Side-chain preferences of a minibinder against a Haloglomus ester cyclase

A leucine near the start of a short helix marked the centre of the site on this Haloglomus ester cyclase, with charged residues beside it and a tryptophan-bearing tail beyond. A 66-residue minibinder met this surface with a helix and three strands. All structures and outcomes described here were predicted computationally, and none was measured.

Target sequence: MDASTATPTTVRERLTEAWNDHDREAMAERYAEELAVPNAEPDTRSRAEQLDAEMAFFESFPDATATIQDLFAAPDGDRVFVRWHVTATHDGNFAGIAPTGNSLSYEEWALYEVADGHITGIRATRDSLEMLEQLDALDWPPEEGEGSW

Starting binder sequence: SKTLKEYIKLIREKAKHVEEFGPDPKVLGIDIHSFEKEGEDLIVVFDVIVELPDGRIEEKRVRSKL

The binder's Ile8, Ile11, Arg12, Ile30 and Ile32 surrounded that leucine, the target's Leu129. Each mutant was built on the best design so far, the incumbent, and compared with it. Throughout, substituted residues belong to the binder and their contact partners to the target.

The first mutant changed Lys37 to Ile and Arg61 to Met. Lys37 had rested against Glu144, and Arg61 had hydrogen-bonded to the backbone of Asn39. With both swapped, the binder was predicted to be far weaker. No reliable complex emerged, and neither substitution could be singled out.

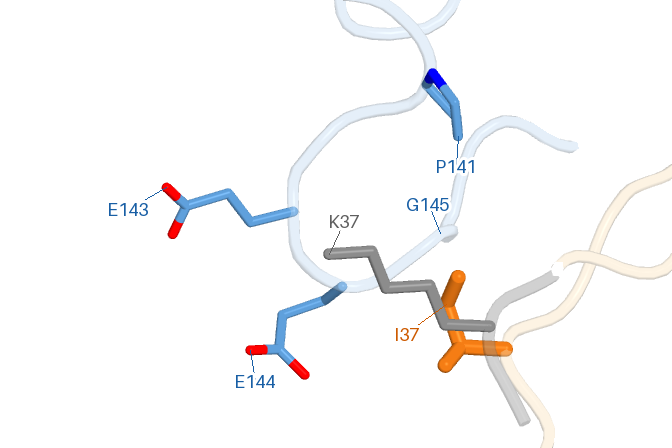
Lys37 to Ile near target Pro141 and Glu144, with the old side chain gray, the new one orange and target residues blue. Dashes in these pictures mark polar contacts in a single prediction; the text goes by what most predictions agree on, which may be fewer bonds.

Arg61 to Asn altered only the residue bonded to Asn39. This mutant was expected to bind about as well as the incumbent. Asn61 made no lasting contact, suggesting that the hydrogen bond was dispensable.

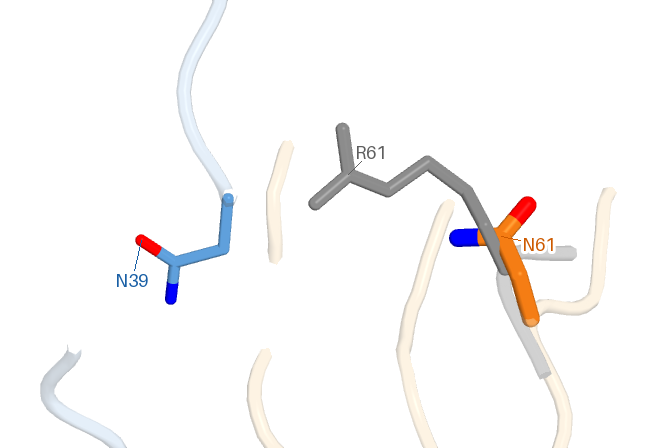
Arg61 to Asn beside target Asn39.

Asp31 to Tyr and His33 to Arg came together in the first strand. Asp31 had formed a salt bridge with Arg126 and a hydrogen bond with Ser128, while His33 only grazed Asn39 and the tail. The pair was a large downgrade to predicted binding, leaving no dependable placement. Removing an acid and adding a base near Arg126 may have been unfavorable.

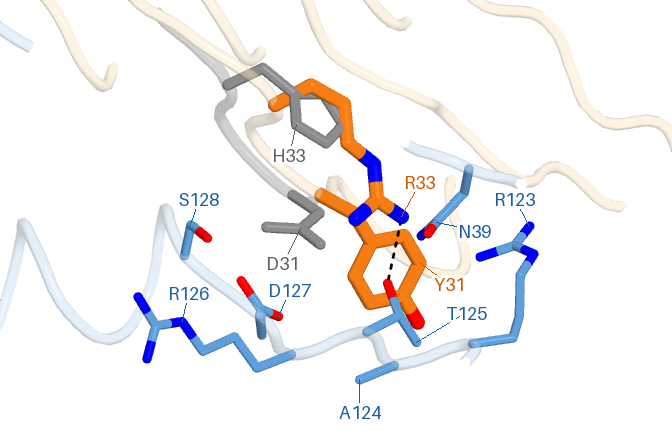
Asp31 to Tyr and His33 to Arg near target Asn39, Arg126 and Ser128.

Arg12 to Lys accompanied Ile32 to Val. Both original residues lay against Leu129, with Arg12 also pairing with Glu133 and Ile32 reaching Trp149. Introducing the two substitutions lowered the computed affinity. Lys12 kept the salt bridge, but the shorter Val32 missed Trp149, and the binder's Leu4 and Leu42 lost Asp136 and Pro141, respectively. Looser packing was a plausible cause.

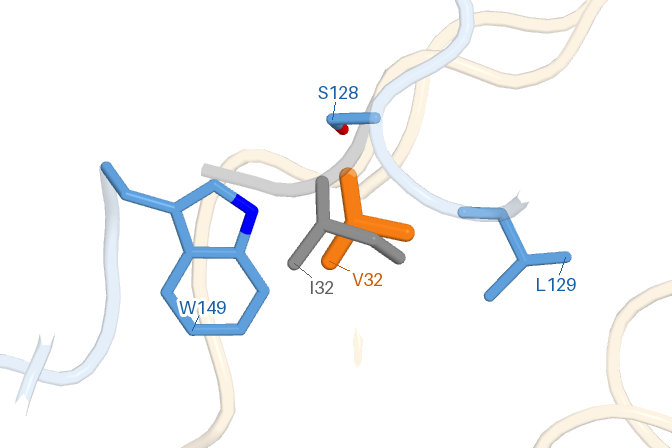
Ile32 to Val with target Ser128, Leu129 and Trp149.

Ile30 to Ser changed a residue that covered Leu129 and made backbone hydrogen bonds with it and Ser128. The binder ended up far weaker in the prediction, with no settled binding mode. Serine has the same backbone groups, so the hydrophobic side chain probably held this strand in place.

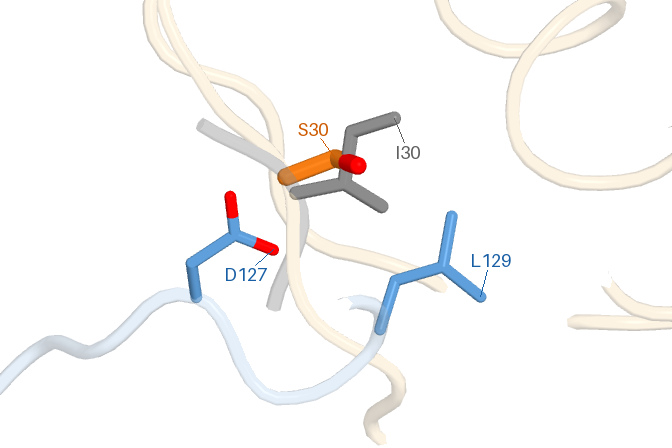
Ile30 to Ser, laid onto the earlier design's pose, near target Asp127 and Leu129.

In the helix, Leu4 to Arg was paired with Tyr7 to Phe. Leu4 had nestled among Leu132, Asp136, Ala137 and Trp140, and Tyr7 also leaned on Trp140. This mutant was expected to bind far less avidly than the incumbent, and it could not be placed with confidence. A charge in that largely nonpolar patch seemed more disruptive than a missing hydroxyl.

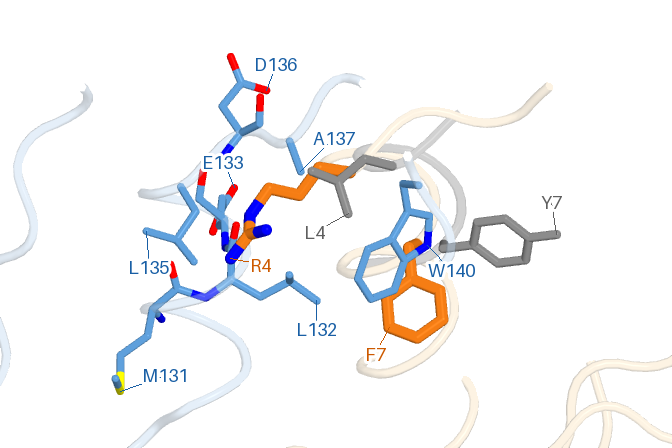
Leu4 to Arg and Tyr7 to Phe, laid onto the earlier design's pose, near target Leu132 and Trp140.

Gly29 to Pro and Phe35 to Tyr replaced residues that brushed Asp127 and lay on Trp140, respectively. Together they were a downgrade to modelled binding. Yet Pro29 met Asp127, and Tyr35 hydrogen-bonded to the Ala95 backbone and gained several tail contacts. The binder's Glu36 also drew near Glu146, so repulsion, or strain from a proline in the strand, may have outweighed these gains.

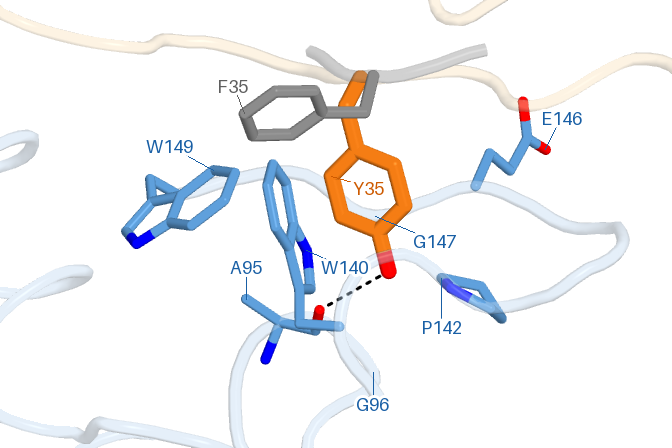
Phe35 to Tyr among target Ala95, Trp140, Glu146 and Trp149.

Ser34 to Ala altered a residue that scarcely reached Gly147. The substitution left the predicted affinity about the same. Ala34 had no persistent partner, and the hydroxyl had apparently contributed little.

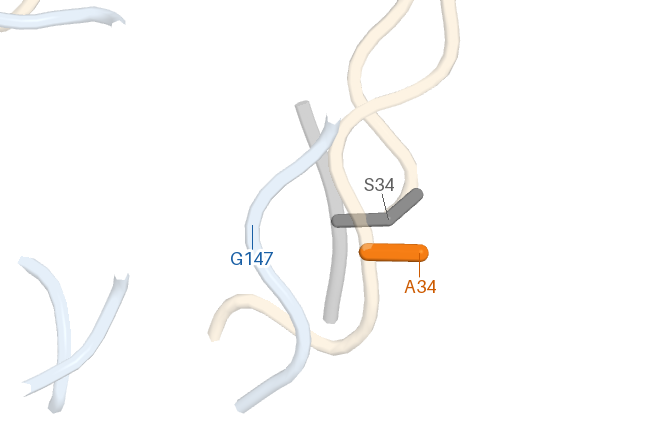
Ser34 to Ala beside target Gly147.

Leu4 to Arg returned, now with Lys5 to Tyr. Leu4 had sat between Leu132 and Trp140, whereas Lys5 only skimmed Asp136. The resulting binder was predicted to be far weaker, again without a credible complex. Arg4 was common to both setbacks, which implicated it without isolating it.

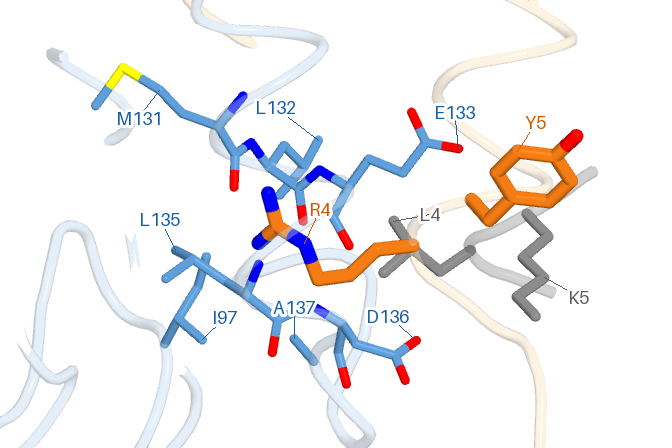
Leu4 to Arg and Lys5 to Tyr, laid onto the earlier design's pose, near target Leu132 and Asp136.

Lys65 to Arg concerned a third-strand residue with no regular target contact. This mutant was predicted to bind more avidly, and it became the incumbent. Arg65 stayed clear of the target too, but the binder's His33 and Phe35 gained backbone hydrogen bonds with Trp149 and Gly147, respectively. Any effect was presumably indirect.

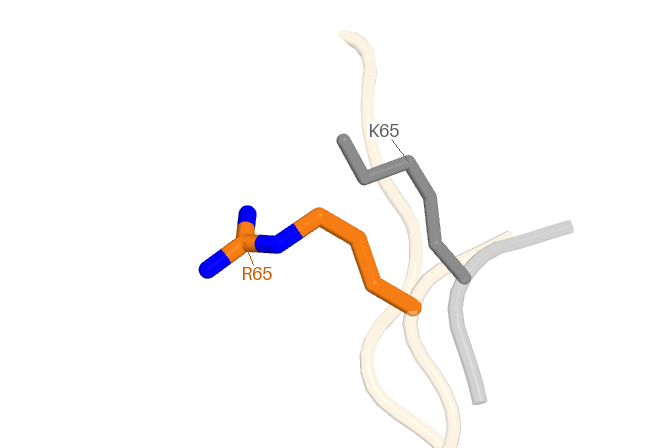
Lys65 to Arg, with no target residue close enough to draw.

His17 to Lys was combined with Phe35 to Glu. His17 had no consistent partner, while Phe35 now touched Trp140, Pro141, Pro142, Gly147 and Trp149. The combination was an upgrade to predicted binding and was carried forward. Lys17 remained off the interface and Glu35 kept only Trp140. The binder's His33 lost its bond to Trp149, while its Ile30 gained one to Asp127. These contacts did not clearly explain the gain, nor which substitution earned it.

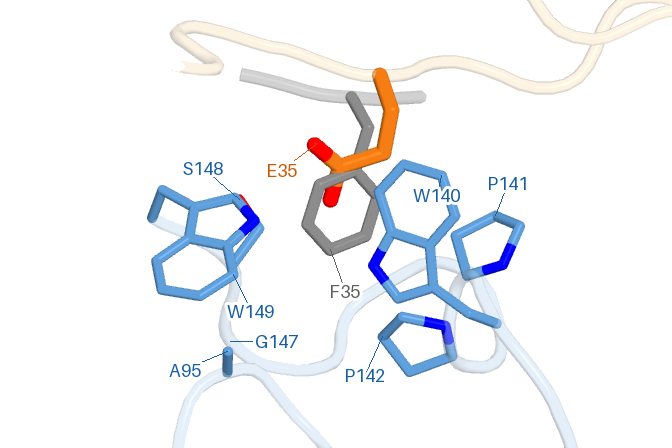
Phe35 to Glu near target Trp140, Pro142 and Trp149.

Gly29 to Leu added a side chain where the binder had only brushed Asp127. It raised the computed affinity and was retained. Leu29 settled against Trp109 and Asp127, and the binder's Ile49 also reached Trp109, although its Asp31 lost the Arg126 salt bridge. Covering the aromatic ring probably paid off, something the earlier proline had not done.

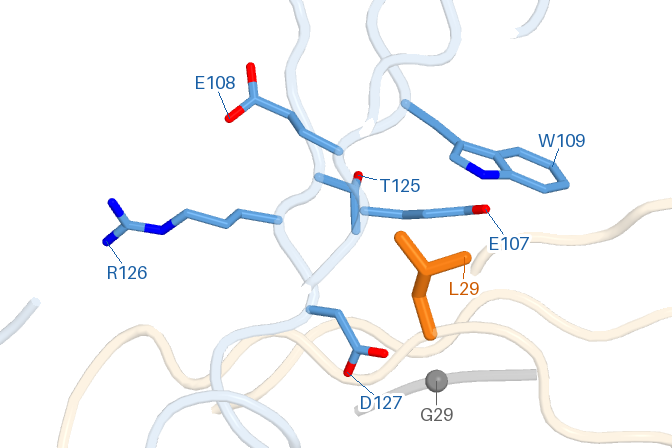
Gly29 to Leu with target Trp109, Thr125 and Asp127.

Ile8 to Val came with Ile32 to Asn. Both isoleucines had flanked Leu129, with Ile8 also touching Glu133 and Ile32 touching Trp149. The modelled binder ended up far weaker. Val8 kept its partners, but Asn32 retained only the backbone bond to Ser128, and the binder's Leu28 and Leu29 left Trp109. Lost hydrophobic cover was the likely cost, which a restored Arg126 salt bridge did not offset.

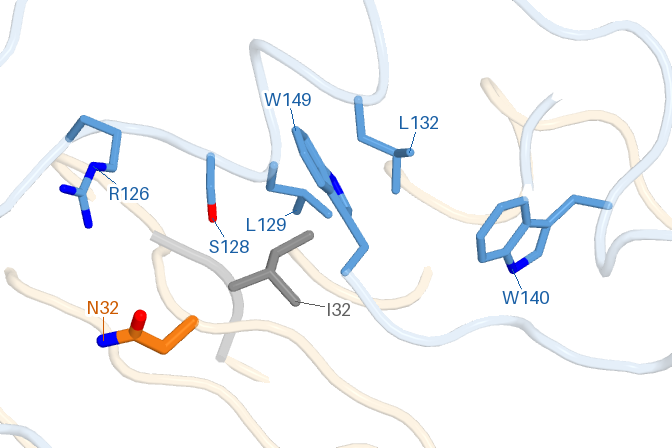
Ile32 to Asn near target Ser128, Leu129 and Trp149.

Ile8 to Pro changed, by itself, the helical residue lying on Leu129 and Glu133. This mutant was expected to bind far less avidly than the incumbent. Pro8 touched the same residues, so the contacts offered no explanation, but proline lacks an amide hydrogen and may have destabilized the helix.

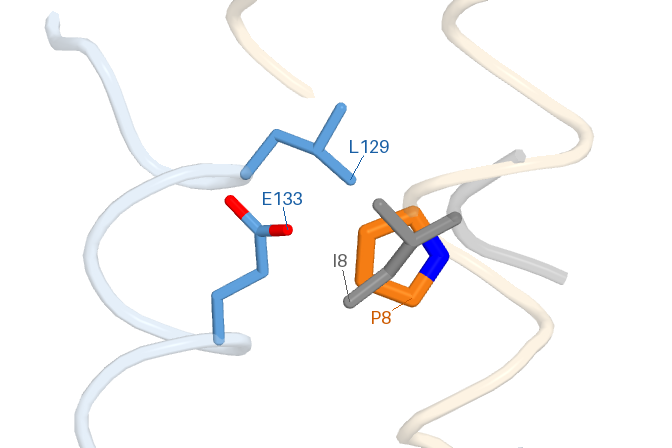
Ile8 to Pro beside target Leu129 and Glu133.

Ile30 to Glu and Asp31 to Asn altered adjacent strand residues. Ile30 had covered Leu129, and Asp31 had touched Thr125 and hydrogen-bonded to Arg126 and Ser128. The pair was a large downgrade to predicted binding, and no convincing complex formed. As with serine, a polar residue at position 30 probably suited Leu129 poorly, though Asn31 may have contributed.

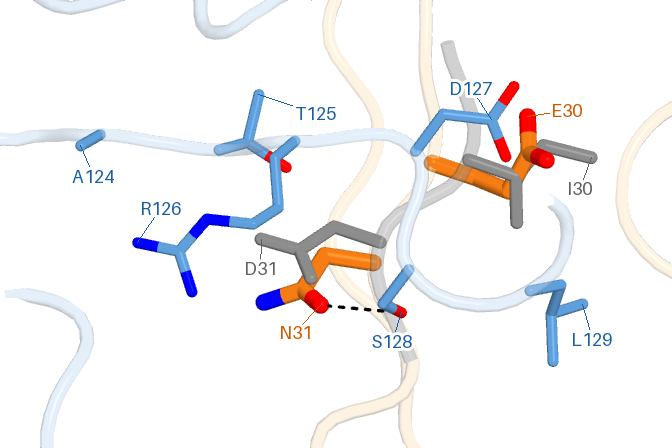
Ile30 to Glu and Asp31 to Asn near target Arg126, Ser128 and Leu129.

Lys37 to Met replaced a residue that now rested on Pro141. The computed affinity held roughly steady, and the incumbent stood. Met37 kept that contact, so the charge seemed unnecessary. The binder's Ile32 lost Trp149, suggesting that this contact alone was not decisive.

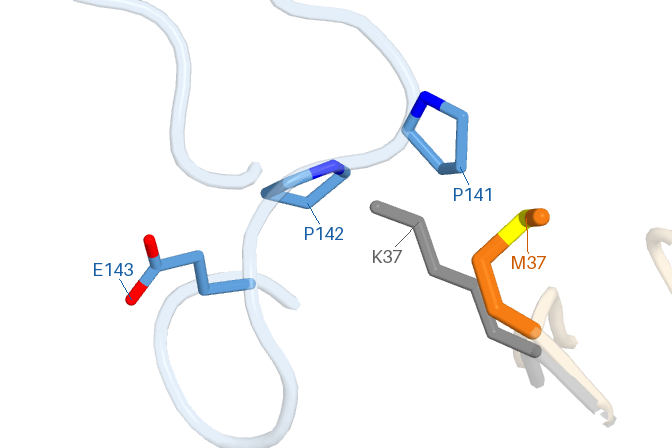
Lys37 to Met beside target Pro141, Pro142 and Glu143.

The best design therefore carried His17 to Lys, Gly29 to Leu, Phe35 to Glu and Lys65 to Arg. It was predicted to bind far better than the starting design, with a confidently modelled interface.

Final binder sequence: SKTLKEYIKLIREKAKKVEEFGPDPKVLLIDIHSEEKEGEDLIVVFDVIVELPDGRIEEKRVRSRL

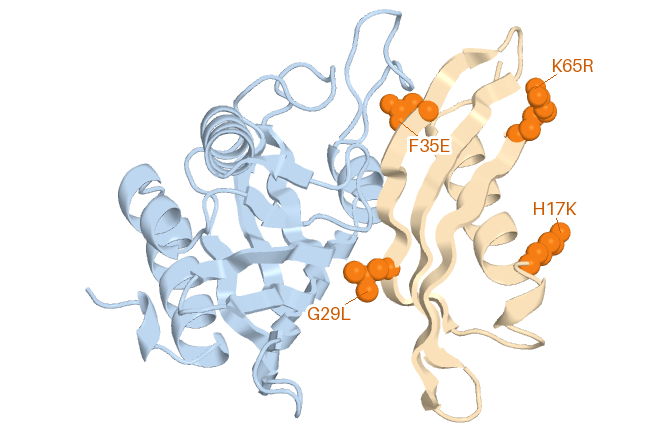
The final complex, with the target pale blue, the binder pale orange and side chains that differ from the start as orange spheres.

Overall, the predictions favored hydrophobic cover over the target's Leu129, from isoleucines at binder positions 8, 30 and 32, with the strand's backbone bonded to the target from Asp127 to Leu129. They favored leucine at binder position 29 against Trp109, and at position 4 between Leu132 and Trp140. Around this core, the best design kept Asp31 bonded to the target's Arg126 and Ser128, and Arg12 paired with its Glu130 and Glu133. Binder positions 34, 35, 37 and 61 tolerated some change, and extra contacts with the tail were no guarantee of improvement. The changes to avoid were polar residues at position 30 and proline at position 8 and, on the evidence of paired substitutions, arginine at position 4, a smaller or polar residue at position 32 and loss of the aspartate at position 31.